# Shikimate kinase and an 83-residue minibinder: reading a charged helical face

Picture a phenylalanine standing on a helix among acids and bases, a greasy ring in a charged neighborhood. That ring is the landmark of this site. The target is shikimate kinase from Eubacteriales, an enzyme of the pathway that makes aromatic amino acids.

Target sequence: MKSNIVLIGLMGSGKTTIGKKLSKLLNMKFVDVDQFIEEQFGLITKLFEKGEEYFRNIESKAVELLSSHKNSVISTGGGVVLRPKNISQLKQDGLVFYLDRPIEDIIKTVNSETRPLLKNGREILYNLRKVREPLYIQYCDYHINNVVMNNAISKIISIYKQQMNNTVD

Starting binder: MEEEEEEISEEELRKLMRAMAKIFRELGEKGDLEGLLRVVEVMNKLAERIPNERLKYMFVDRFSEAFLRALEYIERRQKRKRQ

Predicted starting complex, target first:
């Protein structure tokens, strides 16, 4: 019986904002993997300094701990899909939704002081998507286009409630 | 340029990625936005020299995430700054 909603997708795809709204609308607990990592282990930027494998091991540990929650909305970091074991653990009790937000919308909504930086470095977001989107598509249970946030939220709720009603098996 | 080897080994690439992550963190802490972009430009040029596509994609993915994490840190710090 799957009771969790798991959100995957690029940084800036709306995982935290949509996740918090979903948790309120569905009376579920909200959990953020990156926030948990920082609370338990320190700033992610410092963890990356120790090496990618070091950070990914911590991220996998956090996923293992947080995937055992029930009736929770779990927002994940953009790189969680880089290890298939993270996804299999999240799927044990959760439905995985890929939040697909157009990169140009992500750029438009960042802070006005950092927007010129991300505009000049927009290749960064396209680089991440090139590597990660095939994984998001491969591993997700549902692919959600986040062009209009309320439509994305409504679709996730509809799918989740349908799956809960069908969960005799 | 930080690398001048014929074909970079996976171990050497990992050392480079750790050094790069440190640079991104330090520039983010200083709020040095132009420095962040300059490091990205250098890293893109280094990526063009990586013939193994798996290692190339891993390298590009890692420095791209490190850049966005540094940017995120700057945004959070600016939110907390005194007006």
């Amino acid at each position: 019986m799957k009771s969790n909603i798991v959100l995957i997708g690029l940084m800036g795809s709306g995982k935290t904002t949509i996740g918090k709204k979903l948790s309120k609308l569905l009376n579920m607990k909200f959990v953020d993997v990156d926030q948990f990592i920082e609370e338990q282990f320190g700033l992610i930027t410092k963890l990356f300094e120790k090496g990618e494998e070091y950070f990914r091991n911590i991220e996998s540990k956090a996923v293992e701990l947080l995937s055992s929650h029930k009736n929770s909305v779990i927002s994940t970091g953009g790189g969680v899909v880089l290890r298939p074991k993270n996804i299999s653990q999240l799927k044990q009790d959760g439905l995985v939704f890929y939040l697909d937000r157009p990169i140009e919308d992500i750029i438009k909504t960042v802070n006005s002081e950092t927007r010129p930086l991300l505009k000049n470095g927009r290749e960064i977001l396209y680089n991440l998507r090139k590597v990660r989107e095939p994984l998001y598509i491969q591993y997700c249970d549902y692919h959600i286009n986040n062009v209009v946030m309320n439509n994305a939220i409504s679709k996730i709720i509809s799918i989740y409630k349908q799956q809960m009603n069908n969960t005799v098996d | 340029m930080e690398e001048e080897e014929e074909e970079i080994s996976e171990e050497e690439l990992r050392k480079l990625m750790r050094a790069m992550a440190k640079i991104f963190r330090e520039l983010g802490e200083k709020g040095d936005l132009e420095g962040l972009l300059r490091v990205v430009e250098v890293m893109n040029k280094l990526a063009e020299r990586i013939p193994n596509e798996r290692l190339k994609y891993m390298f590009v993915d890692r420095f791209s995430e490190a850049f966005l994490r540094a940017l995120e840190y700057i945004e959070r710090r600016q939110k907390r700054k005194r007006q």

The landmark is target Phe48. Near it lie the acids Asp34, Glu38, Glu49 and Glu52 and the bases Arg56 and Arg132; further along, Ile124 and Leu118 offer a greasier patch. The binder is three helices, and helix 3 supplied most of the contacts. All mutations below are in the binder.

Everything said here about structure and binding, contacts included, came from computed models; nothing was measured at the bench. Each mutant was compared with the working design and replaced it only if predicted to be better.

## R69V and L71H

Both positions sat on helix 3. Arg69 packed on target Met11, Ile44 and Phe48 and formed a salt bridge with Asp34. Leu71 packed on Thr114, Leu117 and Leu118. What would a smaller greasy residue and a histidine do there?

The pair was expected to hurt, and the working design stayed. The mutant's placement was too uncertain to read new contacts. Valine cannot pair with Asp34, which may be part of the reason.

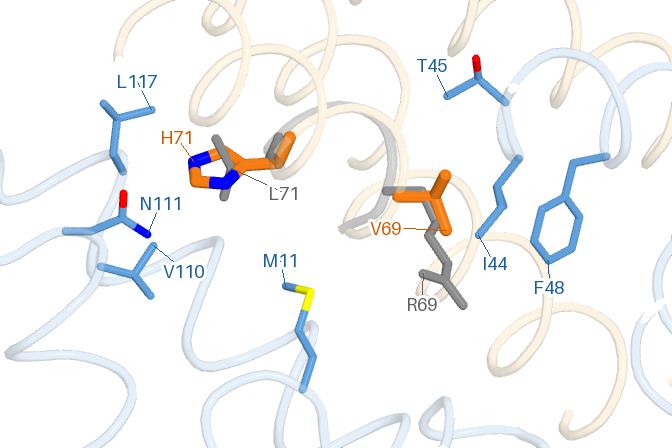
Close-up of R69V and L71H, with old side chains gray, new ones orange and target residues, including Met11, Phe48 and Leu117, blue. Dashes in these pictures mark polar contacts in a single prediction; the discussion ignores those that don't recur across predictions.

## M58D and R76S

Met58, on helix 3, had no steady contact with the target. Arg76, near the end of that helix, formed a salt bridge with target Glu38.

This mutant, too, was expected to hurt and was set aside. No trustworthy pose came out of the model. Serine carries no charge to answer Glu38, a plausible cause, though M58D was not tested alone.

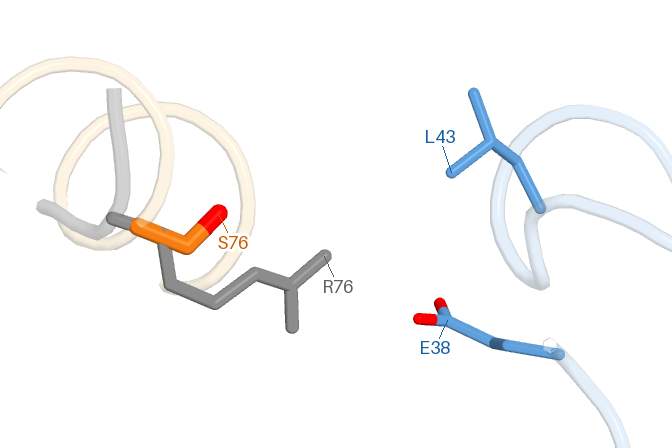
Close-up of R76S beside target residues Glu38 and Leu43.

## K22L and E72D

Lys22, on helix 1, packed against target Glu49. Glu72, on helix 3, made only marginal contact with Met11.

The double mutant was expected to hurt, so the working design was kept. Its modelled pose was unreliable. Losing a positive charge beside Glu49 could account for it, but the two mutations were not separated.

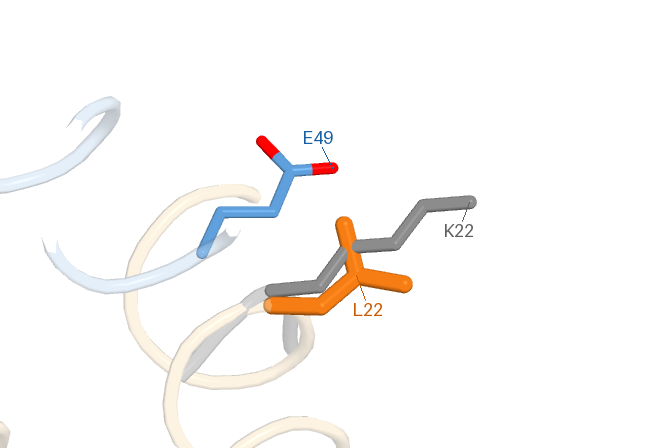
Close-up of K22L beside target residue Glu49.

## D61E and E75L

On helix 3, Asp61 packed on target Val131 and Arg132 and made a salt bridge with Arg132. Glu75 packed on Asn111 and Thr114, with a hydrogen bond to Thr114.

Together these were expected to hurt, and neither was carried forward. This time the pose could be read: Glu61 only grazed Val131 and Arg132, while Leu75 packed on Glu113 and Thr114. The lost salt bridge at position 61 is a likely contributor; L75 also gave up a polar contact.

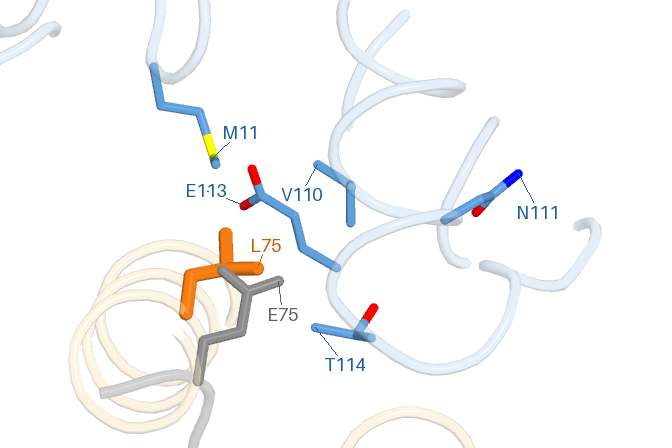
Close-up of E75L with target residues including Asn111, Glu113 and Thr114.

## E65R and E72M

Glu65, mid-helix 3, packed on Phe48 and formed salt bridges with target Arg56 and Arg132. Glu72 still had just its faint touch on Met11.

The mutant was expected to hurt badly, and the working design was unchanged. The model could not settle on a pose. An arginine at 65 would bring positive charge toward two target arginines, and that repulsion probably mattered.

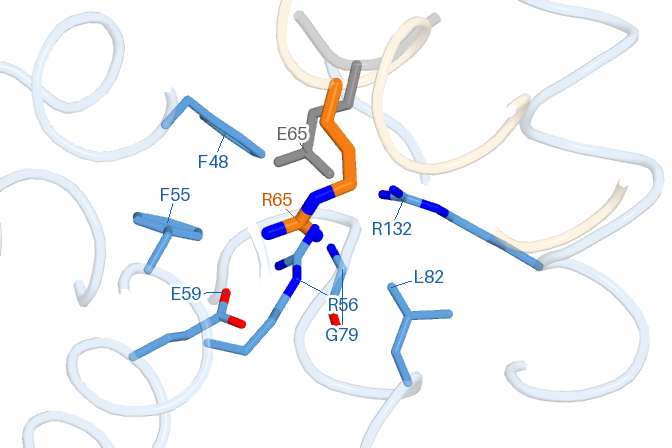
Close-up of E65R, laid onto the earlier design's pose, with target residues including Phe48, Arg56 and Arg132.

## L37M and A70T

Leu37, on helix 2, packed on target Leu117 and Asn120. Ala70, on helix 3, scarcely reached Thr45.

This mutant was expected to help, and both mutations entered the working design. Yet Met37 kept only Leu117, and Thr70 reached Thr45 no better than alanine had. Arg25 also came to pack on Glu49. These small shifts do not really explain the gain.

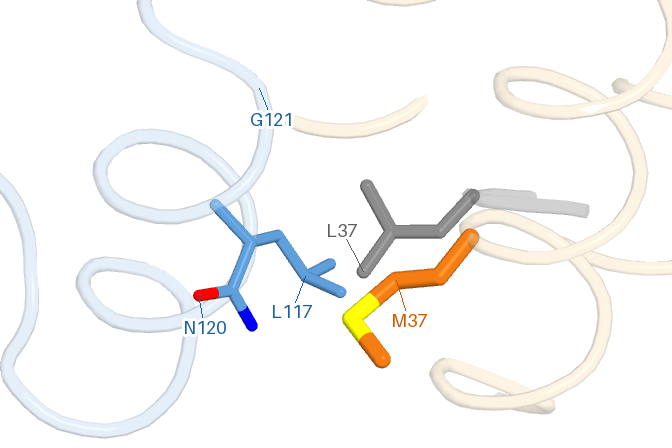
Close-up of L37M with target residues Leu117, Asn120 and Gly121.

## R25F and A66R

Arg25, on helix 1, packed on target Thr45, Lys46 and Glu49 and made a salt bridge with Glu49. Ala66, on helix 3, had no steady contact. One mutation removed a charge, and the other added one.

The exchange was expected to help and became the working design. Phe25 packed on the same three residues without the salt bridge, while Arg66 packed on Phe48 and formed a salt bridge with Glu52. The new charge pair may have repaid the lost one, though the pair was only tested together.

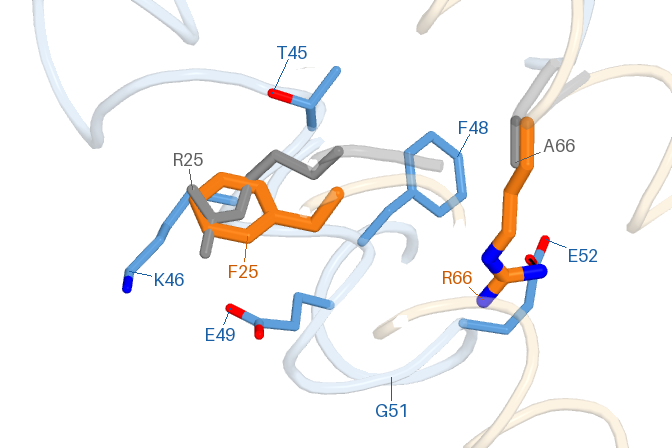
Close-up of R25F and A66R with target residues including Thr45, Phe48, Glu49 and Glu52.

## D61R and L68F

Asp61 now packed on Val131 and kept its salt bridge with target Arg132. Leu68, also on helix 3, packed on Met11 and Leu125.

The mutant was expected to hurt badly and was dropped. Its contacts could not be read with confidence. Arginine at 61 would set like charge near Arg132, a likely problem; the share owed to the bulkier Phe68 is unknown.

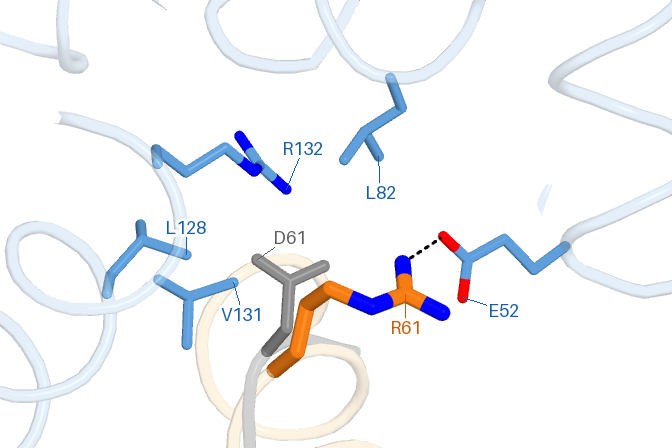
Close-up of D61R with target residues including Glu52, Val131 and Arg132.

## R69Y and T70A

Arg69 still packed on Met11, Ile44 and Phe48 and paired with Asp34. Thr70 still brushed Thr45; T70A restored the starting residue.

This mutant was expected to help, and it became the working design. Tyr69 packed on Met11, Asp34, Ile44 and Phe48 and formed a hydrogen bond to Asp34. An aromatic ring with a polar hydroxyl plausibly suits that mix of greasy and acidic neighbors. Ala70 touched Thr45 as weakly as before.

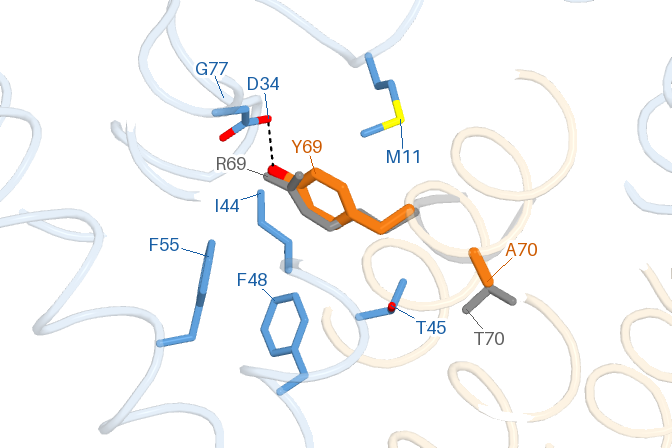
Close-up of R69Y and T70A with target residues including Met11, Asp34, Ile44 and Phe48.

## R62K and E65M

Arg62, on helix 3, packed on and paired with target Glu52, with Arg132 uncomfortably close. Glu65 held its salt bridges to Arg56 and Arg132, despite lying near acidic Glu52.

The mutant was expected to hurt badly, so the working design stood. Lys62 kept the salt bridge to Glu52. Met65 still packed on Arg132 but had no charge to pair with either arginine, which is the likelier source of the loss.

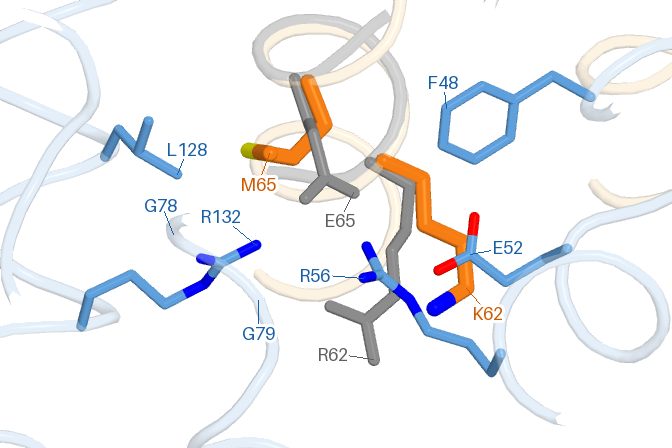
Close-up of R62K and E65M with target residues including Glu52, Arg56 and Arg132.

## E5A and Y57G

Glu5, in the loop before helix 1, made no steady contact. Tyr57, on helix 3, packed on target Lys130 and hydrogen-bonded to it.

The mutant was expected to make almost no difference, and the working design was retained. Gly57 had only a trace of contact, with Val131. The lost tyrosine contact may therefore count for little, unless E5A offset it.

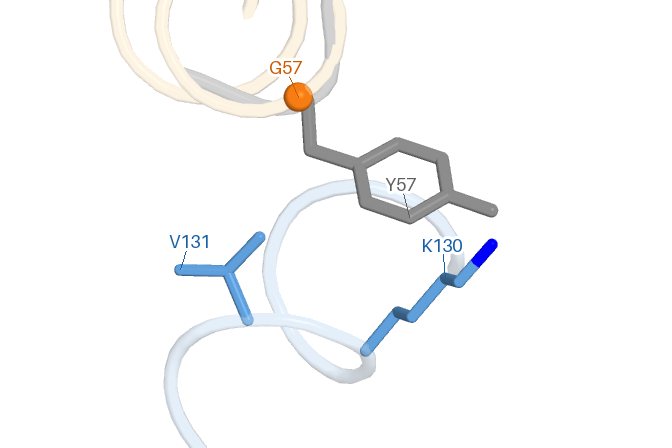
Close-up of Y57G beside target residues Lys130 and Val131.

## E65D and E75S

Glu65 still bridged Arg56 and Arg132. Glu75 again packed on Asn111 and Thr114 and hydrogen-bonded to Thr114. Here the acid at 65 was kept but shortened.

The pair was expected to hurt and was not adopted. Asp65 retained both salt bridges but no longer packed on Arg132; Ser75 lost all steady contact. Both side chains were shorter, which may have cost reach, and either could be responsible.

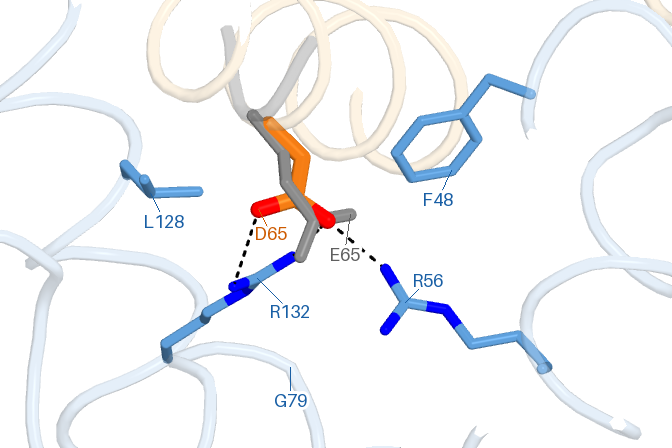
Close-up of E65D with target residues including Phe48, Arg56 and Arg132.

## R18K and A70V

Arg18, on helix 1, packed on target Glu49, Lys50 and Gly51. Ala70 remained at the edge of Thr45.

This mutant was expected to be about level with the working design, which was kept. Lys18 held Lys50 and Gly51 but left Glu49, while Val70 packed on Thr45. The positive charge at 18 was preserved, perhaps why so little changed.

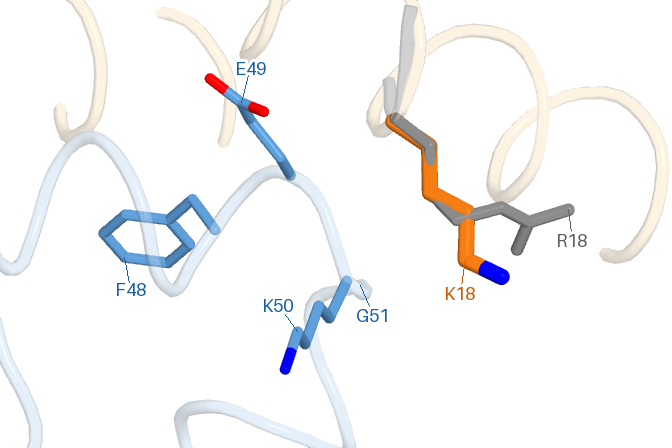
Close-up of R18K with target residues Phe48, Glu49, Lys50 and Gly51.

## R66V and Y69M

Arg66 packed on Phe48 and paired with Glu52. Tyr69 packed on Met11, Asp34, Ile44 and Phe48, with its hydrogen bond to Asp34.

The double mutant was expected to hurt badly and went no further. Val66 kept Phe48 alone; Met69 kept Ile44 and Phe48. Both replacements were greasy, so the polar links to Glu52 and Asp34 disappeared together, a reasonable explanation.

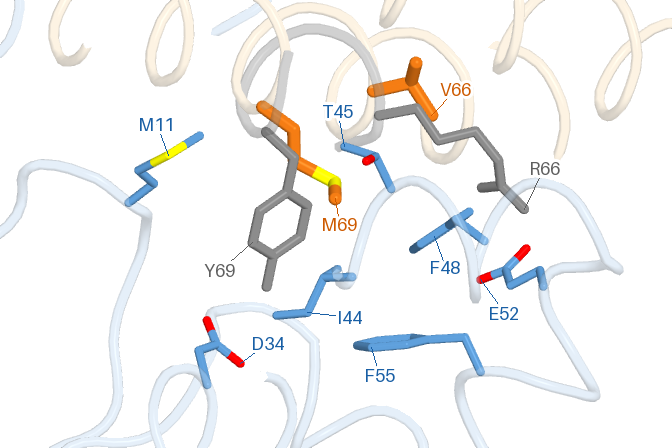
Close-up of R66V and Y69M with target residues including Asp34, Phe48 and Glu52.

## R66Y and L71V

Arg66 had the same two partners, Phe48 and Glu52. Leu71 packed on target Thr114.

This mutant was also expected to hurt badly, and the working design was unchanged. Tyr66 stayed on Phe48 without the salt bridge, and the smaller Val71 made only slight contact with Thr114, Leu117 and Leu118. Lost charge and lost bulk may both have contributed.

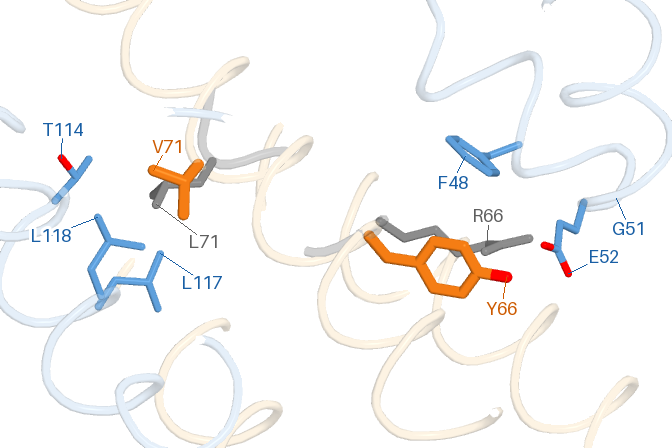
Close-up of R66Y and L71V with target residues including Phe48, Glu52 and Thr114.

## N44Q and V60A

Asn44, on helix 2, just reached target Glu123. Val60, on helix 3, packed on Asn127.

The mutant was expected to help and became the working design. Gln44 packed on Glu123 and hydrogen-bonded to Asn127, while Ala60 still packed on Asn127. Glutamine's extra length offers a simple reason, although V60A was not tested apart from it.

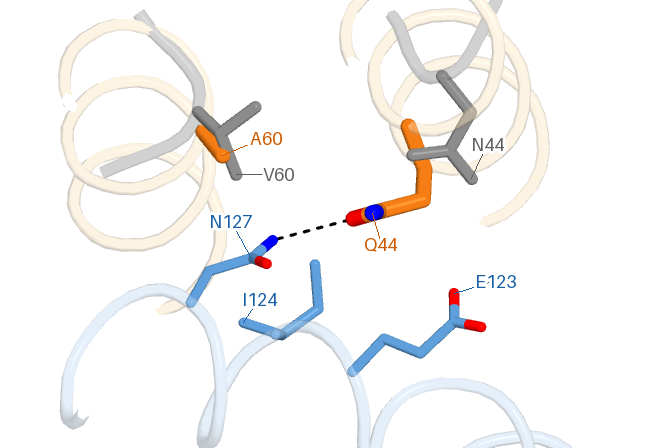
Close-up of N44Q and V60A with target residues Glu123, Ile124 and Asn127.

## A21H and F67M

Ala21, on helix 1, packed on target Phe48 and Glu49. Phe67, on helix 3, packed on Leu118 and Ile124.

The pair was expected to hurt, and the working design remained. His21 actually gained contact, packing on Phe48, Glu49 and Gly51 and hydrogen-bonding to the backbone of Phe48. Met67 kept Ile124 but lost Leu118, so the missing aromatic ring may have outweighed the gain.

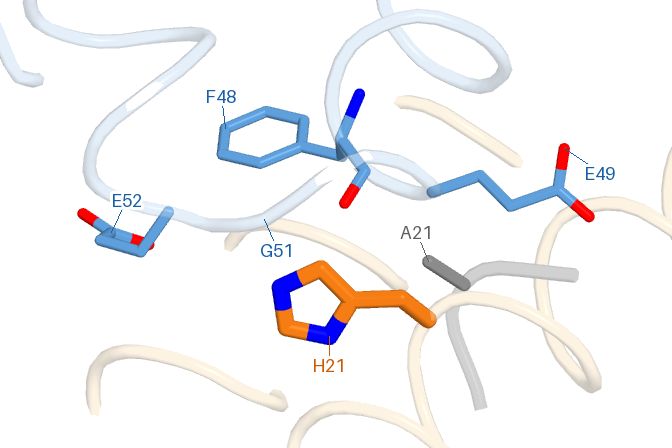
Close-up of A21H with target residues Phe48, Glu49, Gly51 and Glu52.

## V40I and E48N

Val40, on helix 2, packed on target Ile124. Glu48, on the same helix, lay near Glu123, acid facing acid.

The mutant was expected to be roughly neutral, and neither mutation was taken up. Ile40 packed on Ile124 just as valine had. Asn48 removed the like charge but made no steady contact, so that repulsion was probably minor.

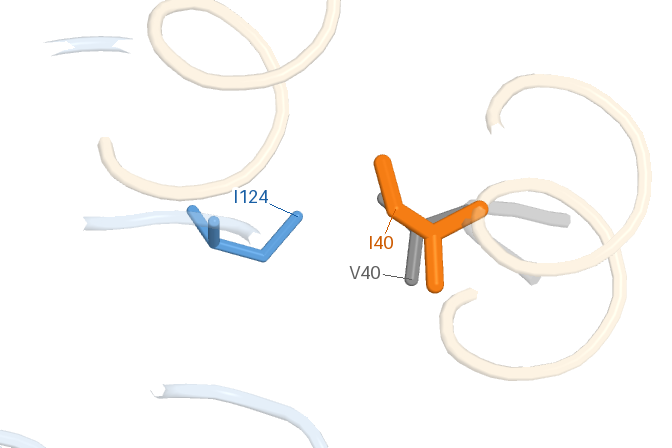
Close-up of V40I beside target residue Ile124.

## Where the working design ended

The best design overall was the N44Q and V60A mutant, which also carried R25F, L37M, A66R and R69Y. It was expected to bind far better than the starting design, and its modelled interface was confident.

Final binder: MEEEEEEISEEELRKLMRAMAKIFFELGEKGDLEGLMRVVEVMQKLAERIPNERLKYMFADRFSERFLYALEYIERRQKRKRQ

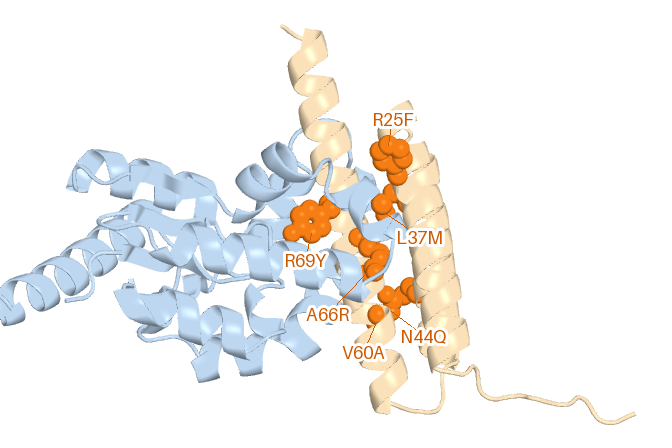
The whole final complex, with the target pale blue, the binder pale orange and the side chains that differ from the start shown as orange spheres.

## What this target wants from a binder

The predictions favored a helix 3 that matched the target charge for charge. Position 65 wanted glutamate facing Arg56 and Arg132: arginine, methionine and aspartate all came out behind, though each had a companion mutation. Position 61 favored aspartate near Arg132, with the same caution. Position 66 favored arginine, which could reach both Phe48 and Glu52; valine and tyrosine kept the ring but lost the charge pair.

Position 69 favored tyrosine, greasy enough for Met11, Ile44 and Phe48 and polar enough for Asp34. Valine and methionine there fell short, again in company. Leucine at 71 and glutamate at 75 also looked worth keeping, on less certain evidence. On helix 2, glutamine at 44 appeared useful for reaching Glu123 and Asn127.

Some positions seemed forgiving: lysine replaced arginine at 18, and isoleucine replaced valine at 40, with little predicted change. The main things to avoid were positive charge facing Arg56 and Arg132, and purely greasy side chains where Asp34 or Glu52 needed an answer. Around Phe48, the predictions favored covering the ring while also satisfying the charges beside it.